User: The target is Sortase B from Eubacteriales, and the sequence shown may be only one domain of it.
Target sequence: MISPLERYAELFSMNNDMAGWIQIEDTPINYPVMYTPDNPDYYLKHNFYKESSAYGVPYIAEHCDPMEPSDNVIIYGHHMNNGSIFAGLMNYEDRDFYERHKTVRFDTLTETAEYEVIAVFKTTVYDDTGFKFYLFSHAETEKEFTDYVEQCRELALYDTGVTAEYGDKLLTLSTCEYSNTNGRLVVVAKKI
Starting binder, a 64-residue minibinder: VDVKKKYDFSDFSKYGLRILQVGSVLFIMRSKNKKSDDAKVANNILKQVIAFLKENGIKSLFDD
Everything said here about structure or binding comes from a prediction model, and no binding has been measured. The first mutant makes two swaps in the binder: asparagine in place of Lys4, in a loop near the start of the chain, and tyrosine in place of Phe52, on helix 2. Neither old residue has a steady contact with the target. Is binding lost with this pair?

Advisor: No, the model predicts that it's gained, by a plain margin. Both swaps are carried into the parent sequence. Asn4 and Tyr52 don't touch the target steadily either, so the contacts don't explain the gain. The swaps arrive together, so neither can claim it.

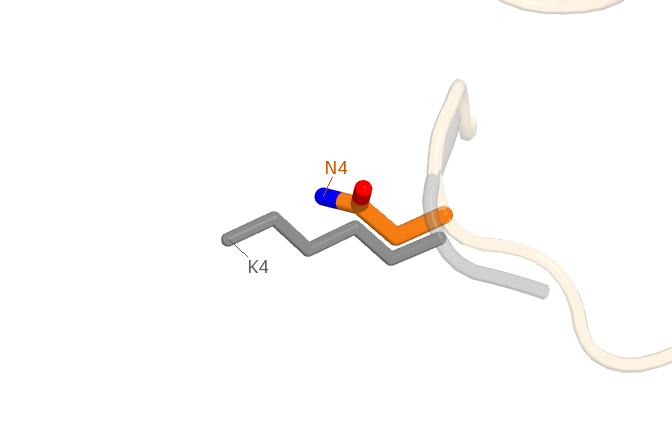
Close-up of asparagine in place of the binder's Lys4, with the old side chain gray and the new one orange; target residues are blue in these views, but none is close enough to be drawn here. Each close-up shows one of several predicted models, with close polar atoms joined by dashes; the discussion ignores those that don't recur across predictions.

User: The next mutant has three swaps: aspartate in place of Asn33, in the loop between the helices, and leucine in place of Asp38 and lysine in place of Leu53, both on helix 2. None of the old residues holds a steady contact with the target. How do these swaps alter the interaction?

Advisor: The interaction is predicted to be enhanced, again plainly, and all three swaps join the parent sequence. None of the new side chains shows a steady contact in this model. One possible factor is charge: Lys53 brings a positive group to a helix that faces an acidic stretch of the target, including Glu6. That is only an inference, and the three effects can't be separated.

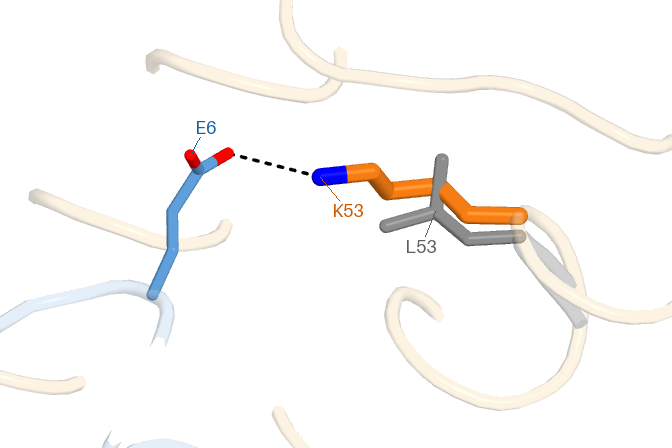
Close-up of lysine in place of the binder's Leu53, with the target's Glu6 drawn.

User: Now a single swap on helix 1: asparagine in place of Leu26. In the parent sequence, Leu26 rests against the target's Leu5, one greasy side chain on another. Would this swap make the binder better?

Advisor: Probably not; it looks plainly worse in the predictions, so Leu26 stays. The model no longer places residue 26 against the target with any confidence, so its new contacts can't be read. The likely reason is polarity: asparagine's amide is a poor partner for the oily side chain of Leu5.

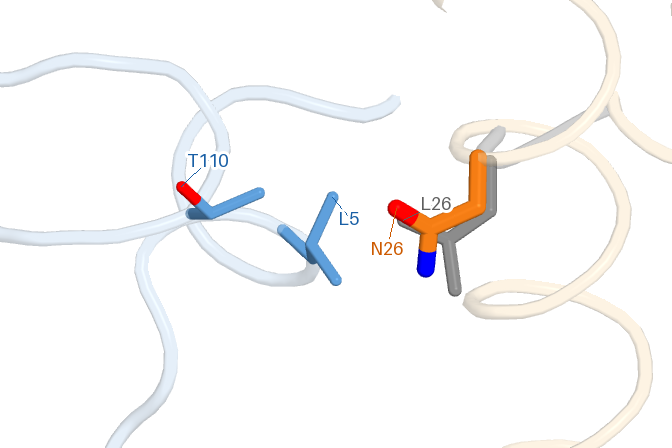
Close-up of asparagine in place of the binder's Leu26, with the target's Leu5 and Thr110 drawn.

User: Next is lysine in place of Asn43, on helix 2. Asn43 is busy in the parent sequence: its side chain hydrogen-bonds to the backbone of the target's Ser13 and to Asn16, and it also lies against Ser13. How would you classify this variant?

Advisor: Affinity-reducing, by prediction, and the drop is large. The parent sequence keeps Asn43. With lysine there, the model can't settle on a trustworthy arrangement at this position. Lysine is longer, carries a charge and lacks asparagine's compact amide, so it probably can't replace that pair of hydrogen bonds.

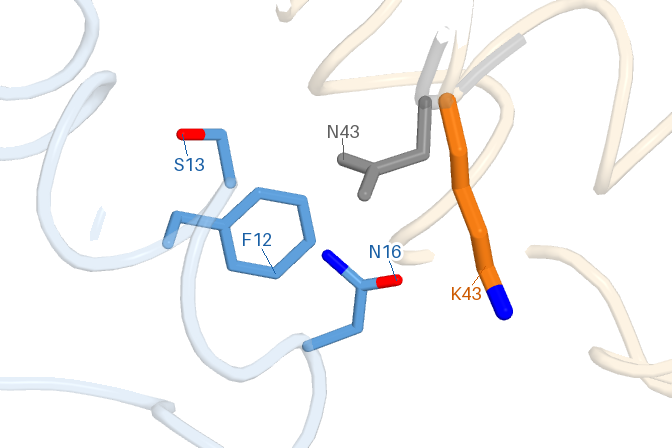
Close-up of lysine in place of the binder's Asn43, with the target's Phe12, Ser13 and Asn16 drawn.

User: Back to helix 1, with isoleucine in place of Val22. The valine sits against the target's Leu5. Is binding lost with this swap?

Advisor: No, the model expects a gain, and a large one. Ile22 enters the parent sequence. It now lies against the target's Pro4, and its neighbors move too: Val25 trades Leu5 for Pro4, Leu26 also meets Pro4, and Gln21 picks up a hydrogen bond to Glu6. Isoleucine is a slightly larger greasy side chain than valine, which probably lets it cover more of this nonpolar patch.

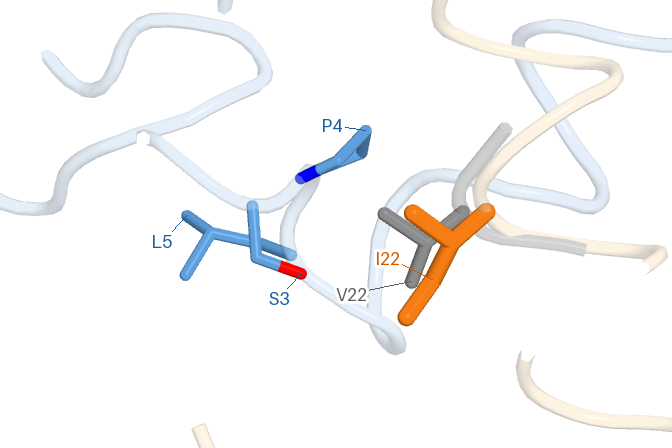
Close-up of isoleucine in place of the binder's Val22, with the target's Ser3, Pro4 and Leu5 drawn.

User: The next mutant reverses a charge, with glutamate in place of Lys35 in the loop between the helices. Lys35 has no steady contact with the target. What does this do to the interaction?

Advisor: It is predicted to be diminished, plainly though not drastically, and Lys35 is kept. That may surprise, because Glu35 forms a new salt bridge with the target's Lys50. Elsewhere, Gln21 loses its hydrogen bond to Glu6 while the binder's Ser60 gains one, and Ile22 and Val25 move from Pro4 to Leu5. This exchange of contacts doesn't clearly explain the decline. It does show that an added salt bridge needn't improve the whole.

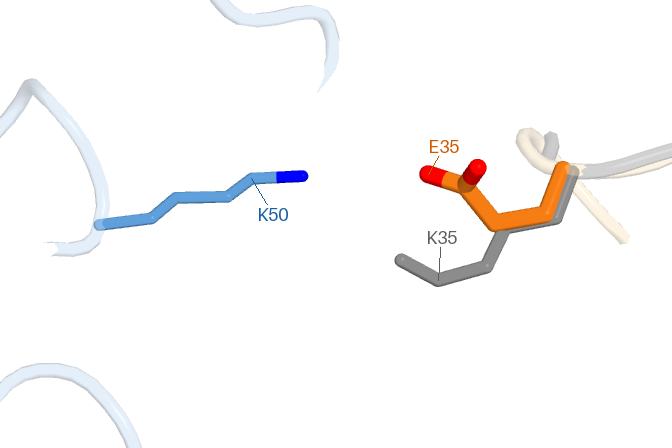
Close-up of glutamate in place of the binder's Lys35, with the target's Lys50 drawn.

User: Two swaps on helix 2 come next: valine in place of Lys47 and alanine in place of Lys53. In the parent sequence, Lys47 lies along the target's Ser13, and Lys53 now forms a salt bridge with Glu6. Would the pair make the binder better?

Advisor: Probably not; it looks far worse in the model, and both lysines stay. Val47 keeps only a marginal touch on Ser13, and Ala53 has no steady contact at all. The binder also shifts on the target: Gln21 loses Glu6, Ser60 gains it, and Ile22 and Val25 slide from Pro4 to Leu5. Both new side chains are short and uncharged, so lost reach and a lost salt bridge are plausible causes, but this mutant can't say which matters more.

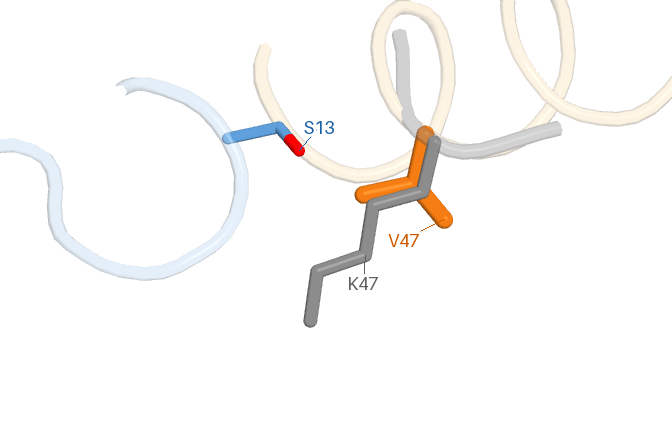
Close-up of valine in place of the binder's Lys47, with the target's Ser13 drawn.

User: Now two acids go onto helix 1, with aspartate in place of both Gln21 and Leu26. Gln21 hydrogen-bonds to the target's Glu6, and Leu26 rests on Pro4. How would you classify this one?

Advisor: Strongly affinity-reducing, according to the model, so neither swap is kept. Neither aspartate gets a dependable placement. A likely reason is charge: the target's Glu6 is negative too, and Pro4 offers nothing to an acid. The asparagine mutant already suggests that polarity at position 26 is costly by itself, but the share owed to position 21 stays unknown.

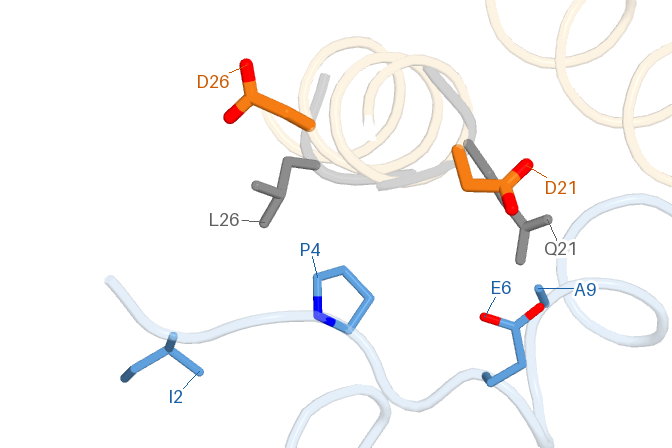
Close-up of aspartate in place of the binder's Gln21 and Leu26, laid onto the parent's pose, with the target's Ile2, Pro4, Glu6 and Ala9 drawn.

User: Helix 1 again, with three swaps at once: tyrosine in place of Arg18, alanine in place of Gln21 and tyrosine in place of Val25. Arg18 has a salt bridge with the target's Glu6, Gln21 hydrogen-bonds to the same residue, and Val25 sits against Pro4 and Phe12. Is binding lost?

Advisor: Yes, predicted binding declines, and heavily. The parent sequence is unchanged. None of the three new residues is positioned reliably. Two polar links to Glu6 are at stake, and a bulky tyrosine replaces a small valine in a packed spot, so either could contribute. The blame can't be divided among the three.

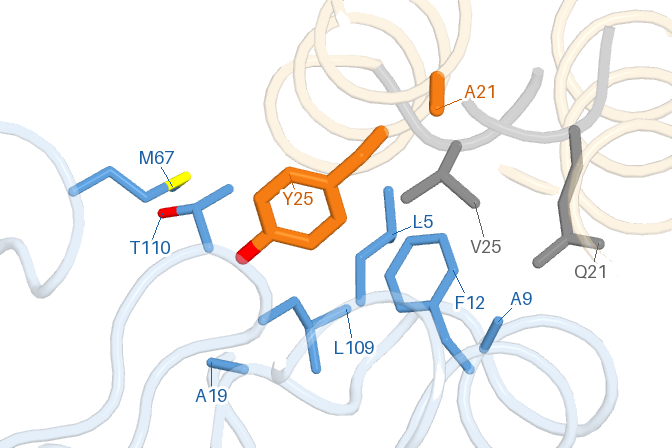
Close-up of tyrosine in place of the binder's Val25 and alanine in place of Gln21, with the target's Leu5, Ala9, Phe12, Ala19, Met67, Leu109 and Thr110 drawn.

User: What about a very small change, alanine in place of Gly23 on helix 1? The glycine has no steady contact with the target. How does the swap alter the interaction?

Advisor: The interaction is predicted to be diminished, by a plain step, and Gly23 remains. Ala23 doesn't touch the target either, yet the binder's pose shifts: Ile22, Val25 and Leu26 lie against Leu5, contacts with Pro4 fall away, and Gln21 loses its bond to Glu6. The extra methyl group may disturb how the helix sits, but the contacts don't settle the matter.

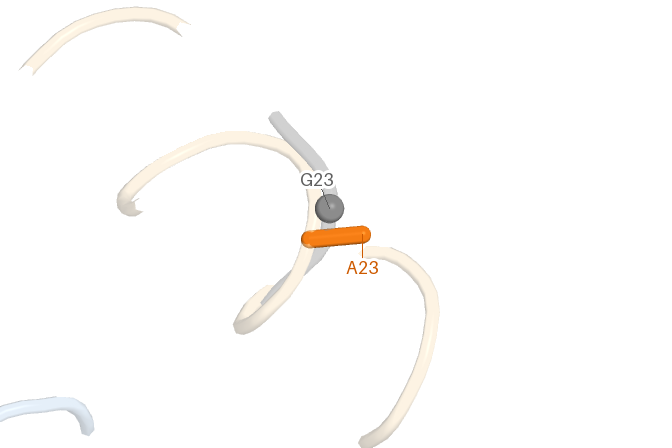
Close-up of alanine in place of the binder's Gly23, with no target residue close enough to be drawn.

User: Position 26 returns, this time with valine in place of Leu26. The leucine rests on the target's Pro4, and valine is greasy too. Would it make the binder better?

Advisor: Probably not; the model rates it far worse, and Leu26 holds its place. Val26 has no placement worth trusting. Since valine is nonpolar, polarity can't be the problem here. Its side chain is shorter than leucine's, so size probably matters at this position as well as greasiness.

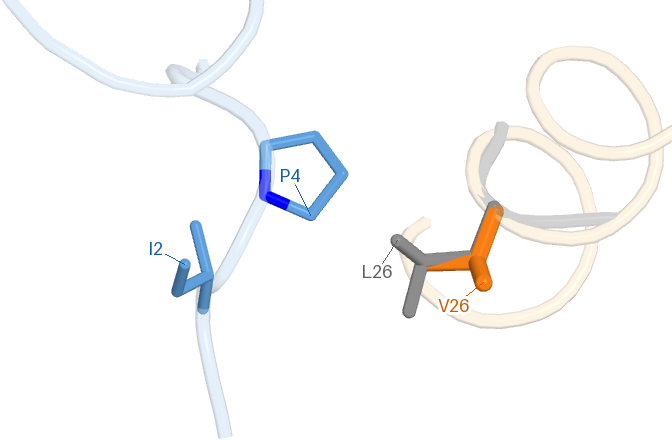
Close-up of valine in place of the binder's Leu26, laid onto the parent's pose, with the target's Ile2 and Pro4 drawn.

User: Then arginine in place of Lys47, on helix 2, which keeps the positive charge. Lys47 lies along the target's Ser13. Enhancing, reducing or neutral?

Advisor: Affinity-reducing, by prediction, to a plain degree, so Lys47 stays. Arg47 still lies against Ser13 and even adds a hydrogen bond from its side chain to that residue's backbone. The contacts therefore don't explain the loss. Arginine's bulkier head group may fit less comfortably, but that is a guess.

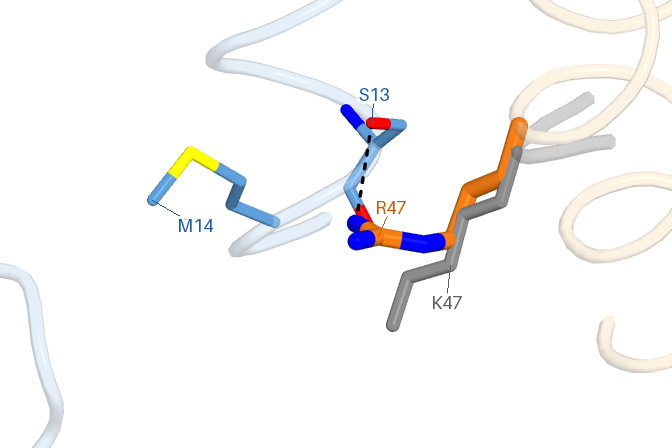
Close-up of arginine in place of the binder's Lys47, with the target's Ser13 and Met14 drawn.

User: Still on helix 2, the next mutant has lysine in place of Ile50. The isoleucine packs against the target's Ala9 and Glu10. Is binding lost?

Advisor: Yes, the model predicts a large decline, and Ile50 is retained. Lys50 of the binder has no clear resting place in the prediction. Glu10 might seem to invite a positive charge, but losing a greasy side chain beside Ala9 probably costs more.

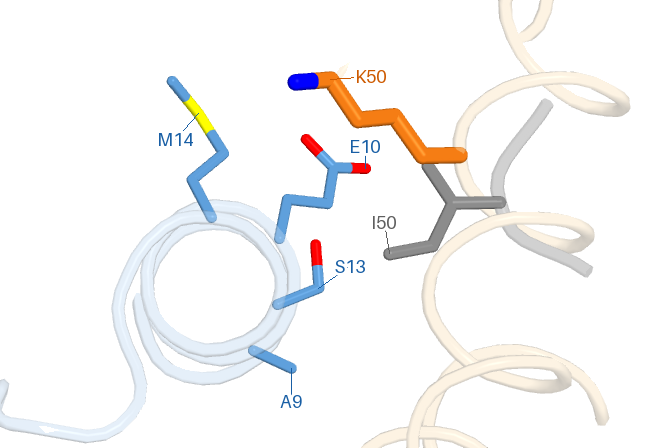
Close-up of lysine in place of the binder's Ile50, with the target's Ala9, Glu10, Ser13 and Met14 drawn.

User: One more at position 47: threonine in place of Lys47, which still lies along the target's Ser13. What happens to the interaction?

Advisor: It is predicted to be greatly diminished, so the lysine stays. Thr47 only grazes Ser13, and the pose shifts as it does in the valine and alanine double mutant: Gln21 gives up Glu6, Ser60 takes it, and Ile22 and Val25 turn to Leu5. Here position 47 changes alone, so a short side chain there appears harmful by itself, probably because it can't reach as lysine does.

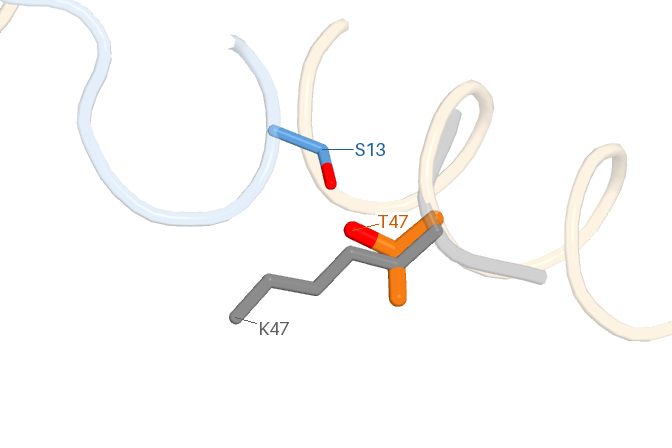
Close-up of threonine in place of the binder's Lys47, with the target's Ser13 drawn.

User: Now leucine in place of Gln21, on helix 1. This would give up the glutamine's hydrogen bond to the target's Glu6. Would it make the binder better?

Advisor: Probably, yes; the predicted gain is plain, and Leu21 joins the parent sequence. It packs against the target's Leu5 and Ala9. Ile22 and Val25 move from Pro4 to Leu5, Leu26 leaves Pro4, and Leu46 on helix 2 gains Phe12. The move to Leu5 also appears in several weaker mutants, so it isn't a sign of success in itself. The likelier reason is that a greasy side chain suits Leu5 and Ala9 better than a polar one.

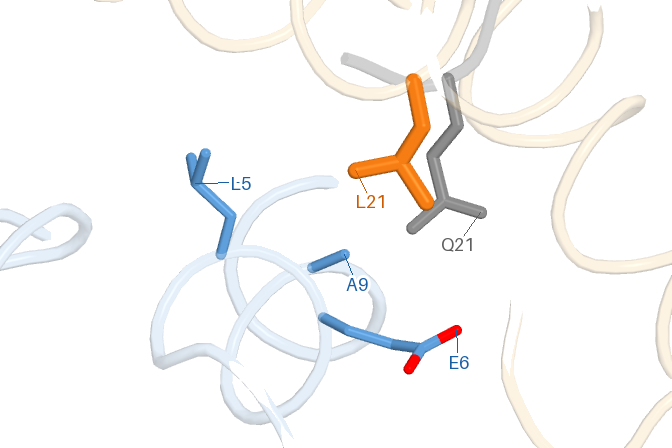
Close-up of leucine in place of the binder's Gln21, with the target's Leu5, Glu6 and Ala9 drawn.

User: Which sequence is best overall, and how does it compare with the start?

Advisor: It is the parent sequence as it now stands, with seven swaps: Asn4, Leu21, Ile22, Asp33, Leu38, Tyr52 and Lys53. It is predicted to bind far better than the starting design, and the model is confident of its interface.
Final binder: VDVNKKYDFSDFSKYGLRILLIGSVLFIMRSKDKKSDLAKVANNILKQVIAYKKENGIKSLFDD

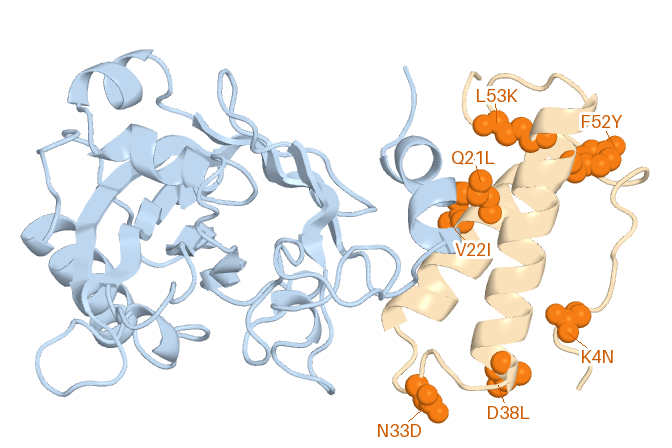
The whole final complex, with the target pale blue, the binder pale orange and the side chains that differ from the start shown as orange spheres.

User: So what does this target want from a binder?

Advisor: The predictions favor a greasy face on helix 1. Leu21, Ile22 and Val25 cover the target's Leu5, with Leu21 also on Ala9 and Val25 on Phe12. Ile28 and Met29 extend that face toward Phe12, Asn16, Met67, Leu109 and Thr110, though neither is varied here. Position 26 favors leucine: asparagine and the shorter valine both look worse, even though Leu26 has no steady contact in the final model. Acids at 21 and 26 are best avoided as a pair, and Gly23 is best left alone.

Helix 2 needs a more mixed set. Asn43 supplies a compact amide for Ser13 and Asn16, and lysine is a poor substitute. Position 47 favors lysine over threonine or arginine, and valine fares badly in a double swap. Ile50 should stay greasy against Ala9 and Glu10. Leu46, on Phe12 and Ser13, is untested.

Positive charge helps most plausibly where the target is acidic: Lys53 pairs with Glu6 and Lys54 with Glu10. Still, Lys53 is only ever changed alongside other residues, so its own value is unproven. At position 35, glutamate looks worse than lysine despite its new salt bridge. The broad lesson is to match greasy with greasy and charge with opposite charge, then judge the whole interface, because one added contact doesn't guarantee a better prediction.